# A nanobody against a Bacillales anti-sigma factor antagonist

Target, an anti-sigma factor antagonist from Bacillales: MADIEIIDNGILIATLRGELDNHEANRIRTHISSSIFSGQVRSVIWNLEGLGFMDSAGIGLILGRMRDLVPVDGETLILNPSSTMEKIFNFSGLGSNIRRCTVDQAIGEIGGVLHEK

Starting nanobody (VHH): ELQLVESGGGLVQAGGSLTVSCAASGDISRVVFMGWSRQAPGKERELVAEISLAGITNYADTVKGRFTISRDNAKNTLYLQMNSLKPEDTAMYYCAAYPKQPGKMKEHWGQGTQVTVSG

This is the structural model for those sequences.
Amino acid sequence: MADIEIIDNGILIATLRGELDNHEANRIRTHISSSIFSGQVRSVIWNLEGLGFMDSAGIGLILGRMRDLVPVDGETLILNPSSTMEKIFNFSGLGSNIRRCTVDQAIGEIGGVLHEK
Amino acid sequence: ELQLVESGGGLVQAGGSLTVSCAASGDISRVVFMGWSRQAPGKERELVAEISLAGITNYADTVKGRFTISRDNAKNTLYLQMNSLKPEDTAMYYCAAYPKQPGKMKEHWGQGTQVTVSG
């Protein structure tokens, strides 16, 4: 189960809960990609606190959206993954994207970067 | 600095096979995935295949089952094995690398290698 929220400063928050199946992953991929392409979204926060399982397709979902953000120099944060998922993210080169914080704190981190010159 | 050099392009008959290579050198330590894109004359560049540092692959629907991407980490070389080639596969094939900086991903391209499928 996945919920997507876009806030005013171009930040998209994807909250993933339970298990992410291929149907949900495809829906999320399409929605996030189109929002980035339209110029509506410049940064993505993945809130994984409630996510019980993610396979290699889920990792590919995150990496592909990071690629979509390249033309807009966008940021990606990955919040509160399980210890098992954190190992997979580290092995995939995404360790520095991980945060152990609230969504509001993550928004503040990106908002600070977006407002600086 | 990150450098990407493609090789292995050429002329091949429809139904044939060809392997293209991309040698990566320089500052490669932050590259989180690499891929192949292609551009035919008058068309937009399109993704063909990509592979992550962990070996996770993704393919365009038009090449699934015919193309195989692979990476030799010891040689820092990316490969694209192309089988059952069609005239529609004719394009300049570009290697891309995606190094990660804090919170962000960057994009580097090679100069490309031409693949021409006659037929």

The target site combined a largely nonpolar helical surface, including I59, L63, M66, V70 and F91, with an acidic edge at D73 and E75. The positively charged R67 stood among the nonpolar residues. Numbering is sequential along each chain and follows no antibody scheme.

The starting binder met target R67 with all three recognition loops: F33 of CDR1 and Y98 of CDR3 packed against it, while E50 of CDR2 formed a salt bridge. CDR3 also reached the acidic edge, the strand at target T76, and target S96 and N97.

All structures and binding outcomes described here were computational predictions, and none was measured. Each variant was built from and compared with the current lead, initially the starting nanobody.

## The salt bridges at target R67 and D73

The first variant combined E to P at position 50, K to N at position 104 and K to R at position 106. Predicted binding was reduced. Binder E50 had paired with target R67, and both lysines with target D73. The variant could not be placed reliably, but proline and asparagine removed charges used in those pairings, a plausible cost.

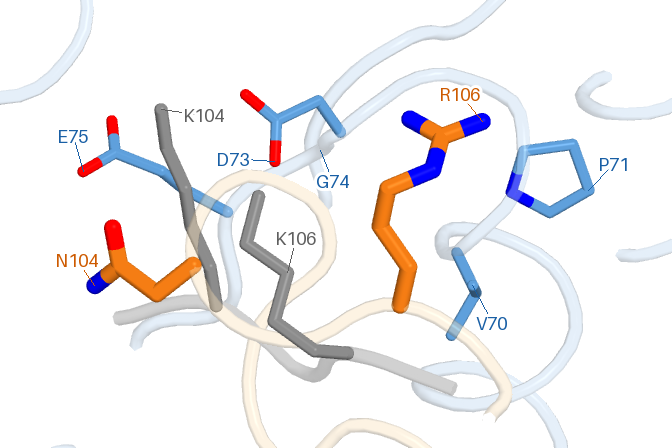
Binder K to N at 104 and K to R at 106, overlaid on the earlier pose near target D73 and E75, with old side chains gray, new ones orange and target residues blue. The close-ups each come from a single predicted structure, whose polar contacts are dashed; only those that persist from model to model count as bonds in the text.

E to Q at position 50, together with E to W at position 107, also reduced predicted binding. Glutamine could not replace the negative charge facing target R67, and tryptophan added bulk where binder E107 had rested on target V70. With no dependable model of the complex, either could have been responsible.

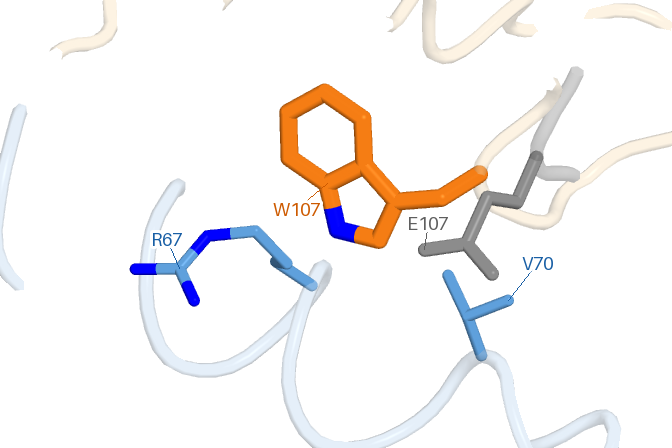
Binder E to W at 107, overlaid on the earlier pose beside target R67 and V70.

With K to Q at position 100 and K to R at position 104, predicted binding was greatly improved. Binder Q100 gave up the lysine's contacts with target L94 and S96, kept a hydrogen bond to N97 and added one to the G93 backbone. Binder R104 formed salt bridges with both target D73 and E75, whereas lysine had bridged only to D73. Arginine's broad charged group probably suited the paired acids, although neither mutation was tested alone. This variant became the current lead.

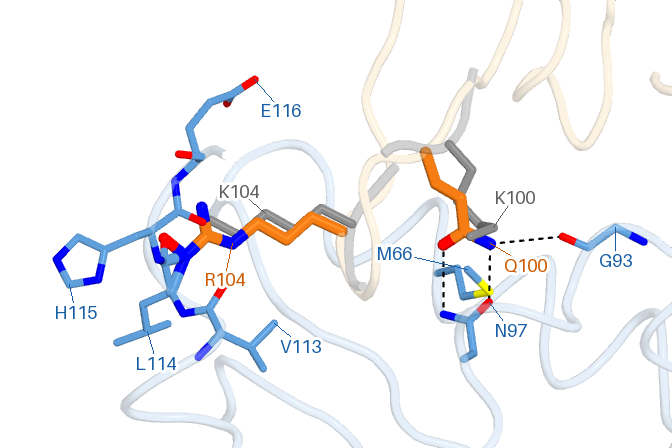
Binder K to R at 104 and K to Q at 100, with target M66, G93 and N97.

## CDR3 along the target strand

The next variant carried Q to D at position 100, P to I at position 102 and G to H at position 103, and predicted binding fell sharply. In the lead, Q100 had hydrogen-bonded to target G93 and N97, P102 had grazed target S96, and G103 had bonded backbone to backbone with target T76. No trustworthy pose emerged. A shorter, acidic residue and new bulk nearby may have disturbed the loop's fit.

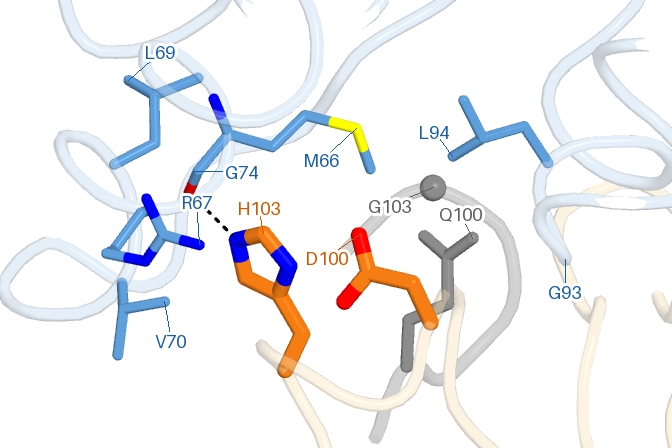
Binder Q to D at 100 and G to H at 103, with target M66, G74, G93 and L94.

Y to N at position 98 and R to V at position 104 greatly reduced predicted binding. The pair removed both the ring lying against target R67 and the charge bridging target D73 and E75. The new contacts were uncertain, but neither small replacement seemed able to take over those roles.

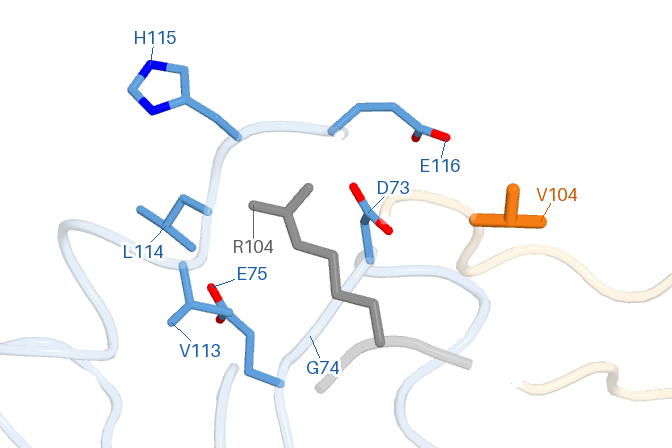
Binder R to V at 104, superimposed on the earlier pose near target D73, G74 and E75.

A single mutation, P to G at position 102, improved predicted binding and was carried forward. Proline had only brushed target S96, and glycine only brushed target E75, while binder R104 lost its salt bridge to target D73. The contacts therefore did not explain the gain. Removing proline's ring may have let the loop adopt a more favorable backbone shape.

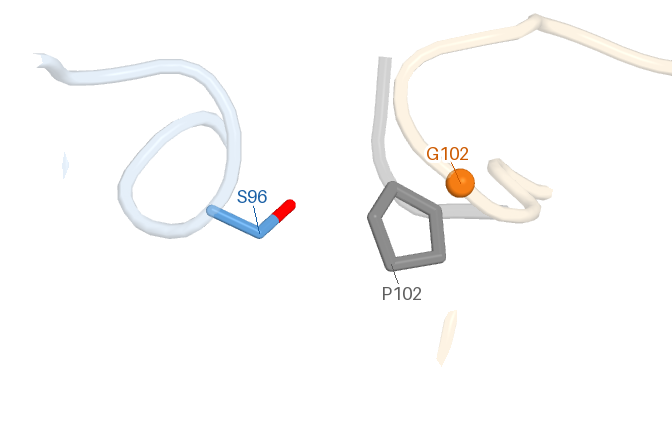
Binder P to G at 102, near target S96.

When Q to K at position 100 was paired with G to T at position 103, predicted binding improved again. Binder K100 kept the hydrogen bonds to target G93 and N97, added one to S96, and lay against M66 and N97. Binder T103 preserved the backbone bond to target T76, hydrogen-bonded to E75, packed against L77 and bonded through its backbone to N97. Threonine's hydroxyl and methyl groups appeared to suit this mixed surface, though its share of the gain was not isolated.

Elsewhere, binder R104 recovered its bridge to target D73, and binder V32 and M105 gained contact with target G93 and R67, respectively. Both mutations entered the current lead.

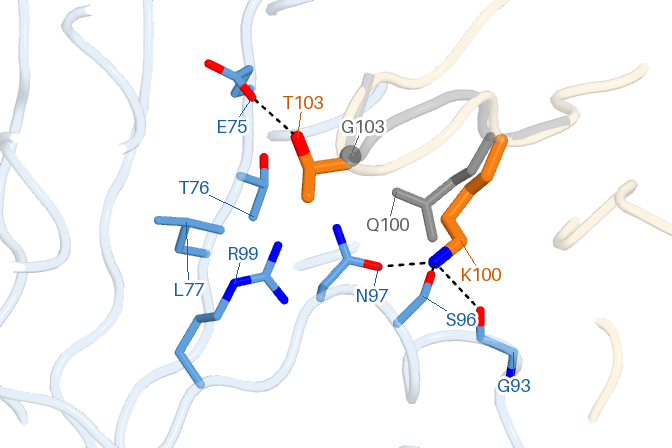
Binder Q to K at 100 and G to T at 103, with target E75, T76, L77, G93, S96 and N97.

Combining F to D at position 33, R to L at position 104 and K to N at position 106 reduced predicted binding substantially. Binder F33 had covered target L63 and R67, while the binder's R104 and K106 had engaged the acidic edge. The variant lacked a credible placement, perhaps because nonpolar packing and charge pairing were removed together.

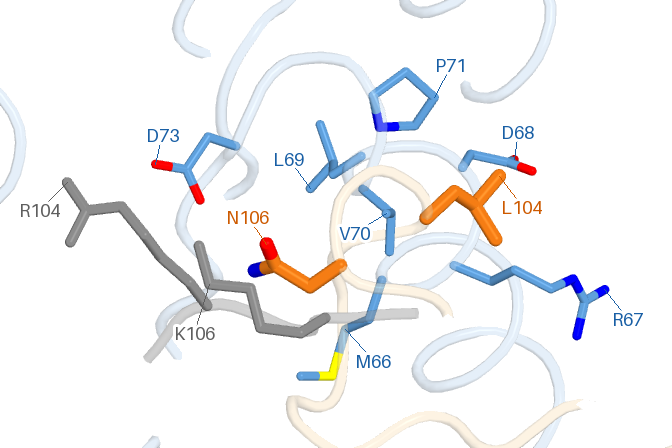
Binder R to L at 104 and K to N at 106, set on the earlier pose near target V70, P71 and D73.

Another variant introduced F to W at position 33, T to Q at position 103 and K to F at position 106. Predicted binding was greatly reduced, and the bound arrangement was unresolved. Possible causes included a larger ring at target L63 and R67, a longer side chain where threonine had fitted against the strand, and the loss of a charged partner for target D73.

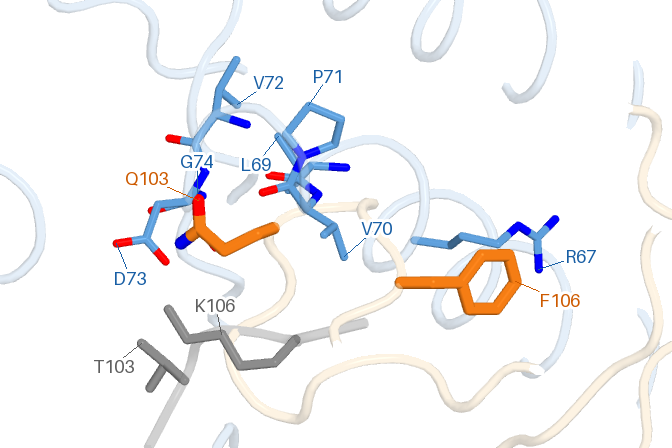
Binder T to Q at 103 and K to F at 106, overlaid on the earlier pose beside target V70, D73 and G74.

## The helical face and the CDR3 turn

On its own, Y to L at position 98 reduced predicted binding. Leucine still touched target R67, but binder F33 no longer did. A flat aromatic ring can lie along arginine's planar end, and tyrosine may also have held R67 within reach of its other partners.

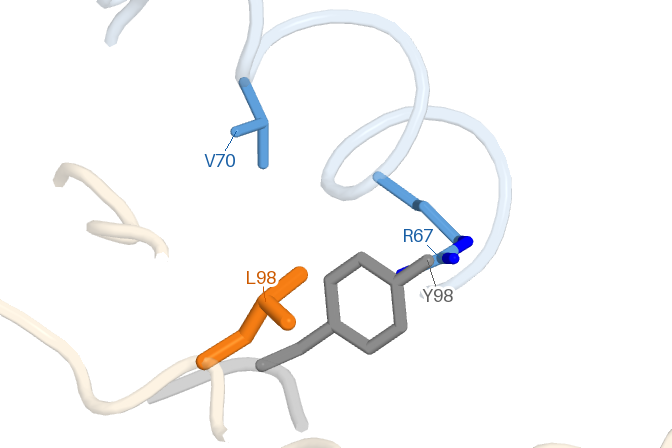
Binder Y to L at 98, with target R67 and V70.

G to V at position 102 caused a large reduction in predicted binding. Glycine had made only glancing contact with target S96 and N97, yet the valine variant could not be positioned with confidence. Since glycine outperformed both proline and valine, this position probably needed backbone freedom or had little room for a side chain.

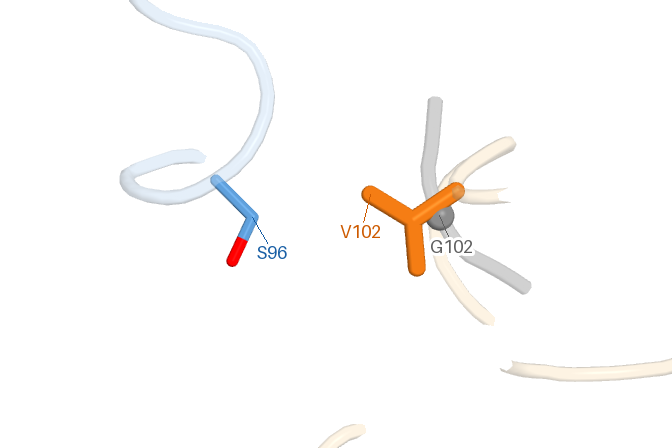
Binder G to V at 102, beside target S96.

Together, F to L at position 33, M to L at position 105 and E to V at position 107 improved predicted binding. Binder L33 kept target R67 but released L63; binder L105 kept target M66 but released R67 and V70. Binder V107 met target V70 as glutamate had, now with a nonpolar side chain.

The binder's framework residue L47 and its E50 gained packing against target R67, and binder Y98 reached target V70, although binder K100 left target M66. The substitutions may have let their neighbors settle closer, but none could be credited individually. All three passed into the current lead.

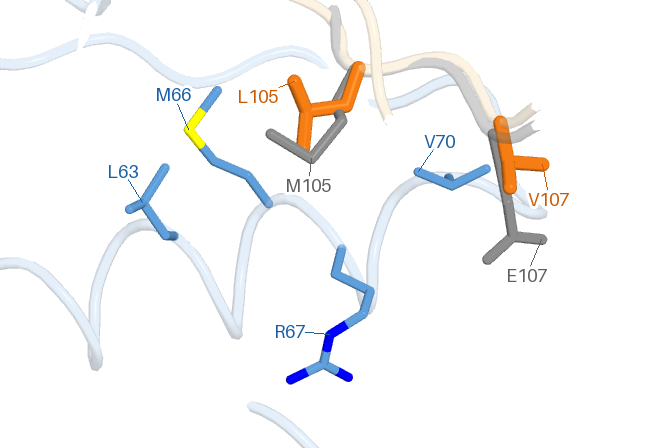
Binder M to L at 105 and E to V at 107, with target L63, M66, R67 and V70.

V to L at position 32, A to S at position 54 and L to F at position 105 left predicted binding essentially unchanged. Binder residues 32 and 54 still touched target G93 and F91, respectively. Binder F105 spread beyond target M66 to L63 and R67, while binder K100 regained M66 but lost its bond to the target G93 backbone. Broader packing brought no net benefit, and the lead was retained.

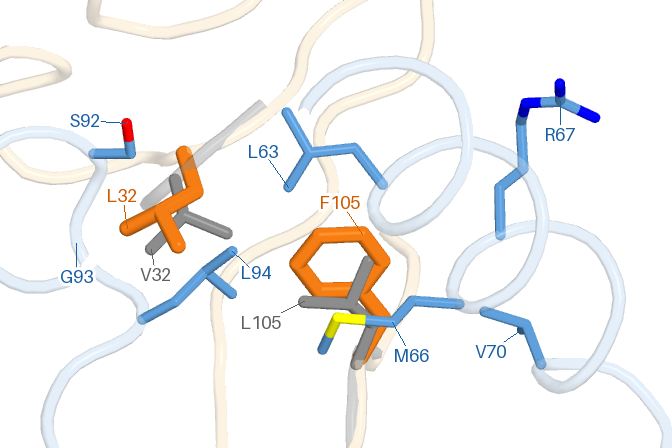
Binder L to F at 105 and V to L at 32, with target L63, M66, R67 and G93.

## Target R67 and the flanking surfaces

After L to W at position 33, predicted binding was reduced. Tryptophan reached target L63 as well as R67, and binder L105 gained contact with target V70, so lost contacts did not account for the result. The large ring may have fitted awkwardly among the side chains gathered around R67.

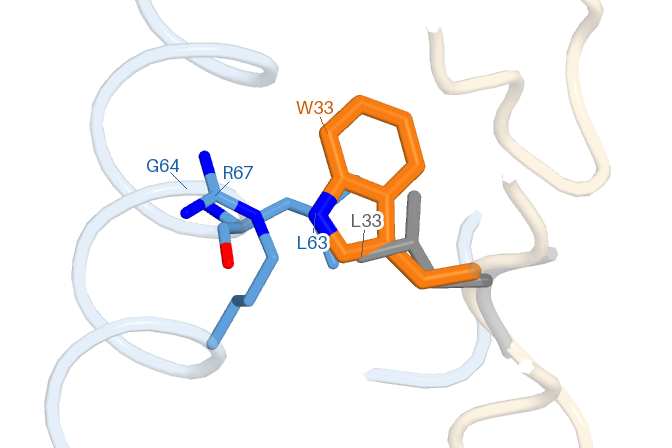
Binder L to W at 33, with target L63, G64 and R67.

A variant with L to G at position 33, I to L at position 56 and V to A at position 107 showed reduced predicted binding. Binder L56 preserved the contacts with target S56 and I59, but binder G33 lost target R67 and binder A107 scarcely reached target V70. Binder L47 and Y98 also withdrew from R67 and V70, respectively. Although binder L105 picked up both target residues, the smaller side chains probably left this face poorly filled.

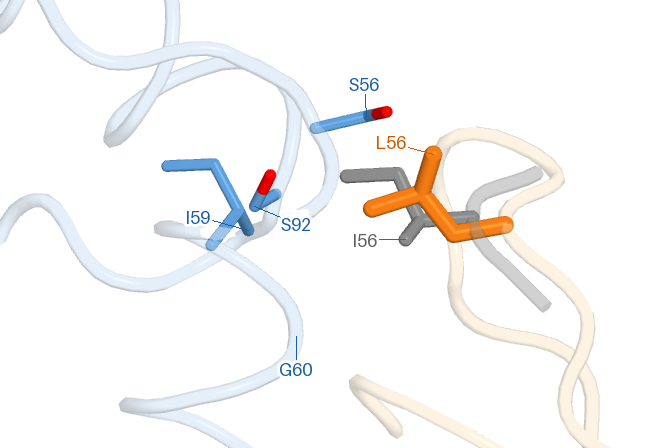
Binder I to L at 56, with target S56, I59, G60 and S92.

Pairing K to Q at position 100 with T to V at position 103 left predicted binding about the same. Binder Q100 kept the bonds to target G93 and N97 but not S96. Binder V103 retained the backbone bond to target T76 and contact with L77, exchanging hydrogen bonds to E75 and N97 for packing. Binder R104 lost its bond to the target D73 backbone, perhaps offset by binder G102 bonding to target S96 and binder L105 touching target V70. Neither mutation was kept.

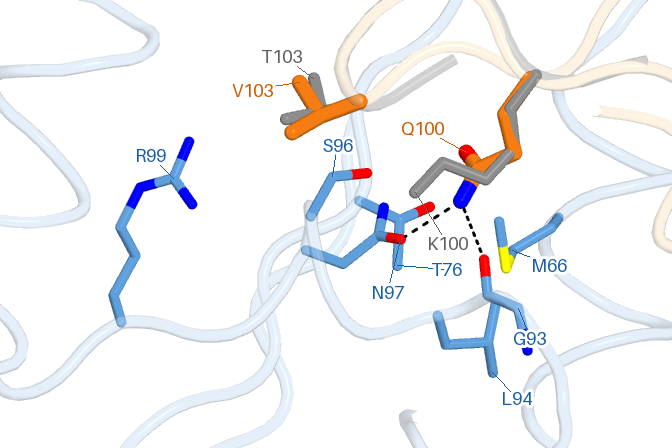
Binder T to V at 103 and K to Q at 100, with target T76, G93, S96 and N97.

S to M at position 52, Y to K at position 98 and K to S at position 106 strongly reduced predicted binding. No reliable complex was obtained. Methionine added bulk where serine had skimmed target L63, lysine put a positive charge where tyrosine had met target R67 and V70, and serine could not form the salt bridge to target D73. Any of these could have contributed.

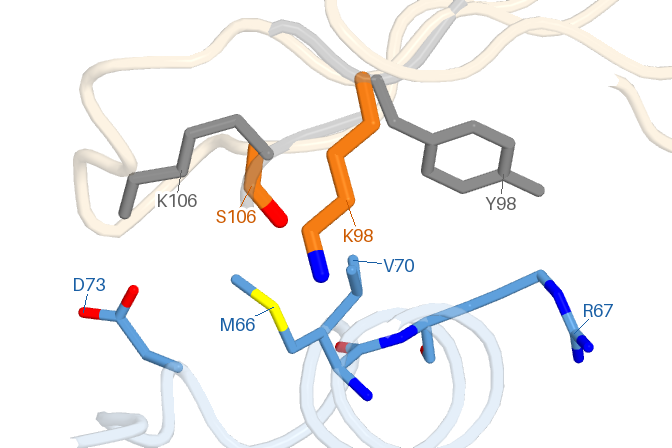
Binder Y to K at 98 and K to S at 106, superimposed on the earlier pose near target R67, V70 and D73.

The single mutation L to E at position 33 reduced predicted binding. Glutamate kept contact with target R67 and added a salt bridge to it, while binder L105 gained target R67 and V70. However, binder L47 lost R67 and binder Y98 lost V70. With binder E50 already paired to that arginine, a second acid may not have repaid the cost of shedding water and rearranging the packing.

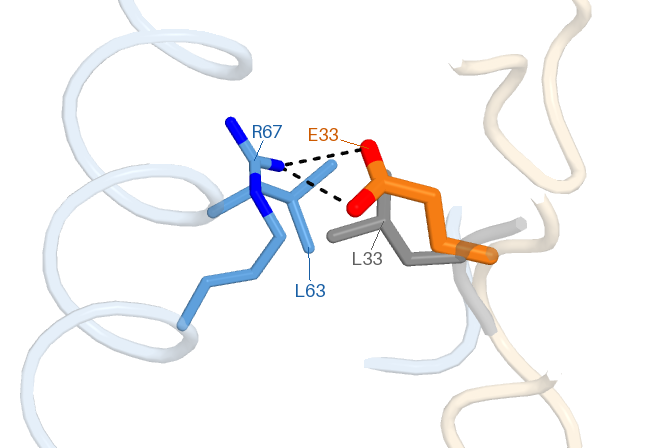
Binder L to E at 33, with target L63 and R67.

With L to R at position 105, predicted binding was greatly reduced. Leucine had rested on target M66, whereas the arginine variant had no well-defined pose. Methionine, leucine and phenylalanine had all been accommodated here, suggesting that a positive charge was poorly suited to this nonpolar patch beside target R67.

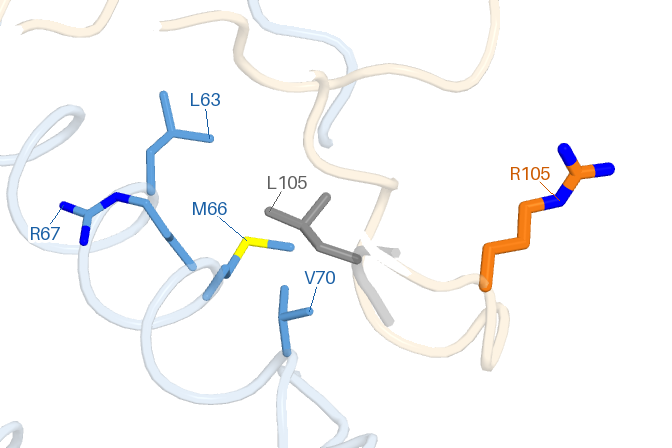
Binder L to R at 105, overlaid on the earlier pose with target L63, M66, R67 and V70.

## The interface as a whole

The best design overall was the lead that introduced L33, L105 and V107: ELQLVESGGGLVQAGGSLTVSCAASGDISRVVLMGWSRQAPGKERELVAEISLAGITNYADTVKGRFTISRDNAKNTLYLQMNSLKPEDTAMYYCAAYPKQGTRLKVHWGQGTQVTVSG

It also carried G102, T103 and R104, while position 100 had returned to its starting lysine. Its interface was modelled with confidence, and predicted binding was greatly improved over the start.

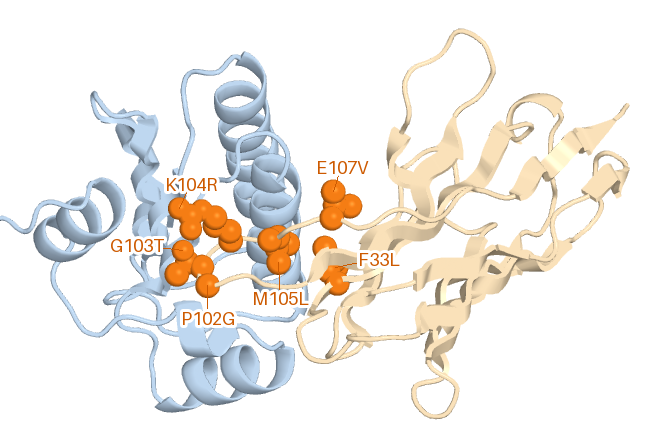
The whole final complex, with the target pale blue, the binder pale orange and side chains that differ from the start as orange spheres.

On the target's helical face, the predictions favored surrounding R67 with one acid, binder E50, and packing from binder L33, L47 and an aromatic Y98. Nonpolar side chains at binder positions 105 and 107 suited target M66 and V70. Binder V32, A54 and I56 supplied further packing, though their individual importance was not established.

Along the acidic edge and strand, the predictions favored positive charges at binder positions 104 and 106, with R104 spanning target D73 and E75. They also favored a long hydrogen-bond donor at binder position 100, glycine at 102, and threonine or valine at 103 with its backbone bonded to target T76. Apart from glycine, these preferences rested on combined mutations.

The clearest things to avoid in the binder, according to the predictions, were tryptophan or a second acid at 33, leucine in place of the ring at 98, proline or valine at 102, and arginine at 105. Added contacts were no guarantee of improved predicted binding, and each side chain had to be judged together with its neighbors.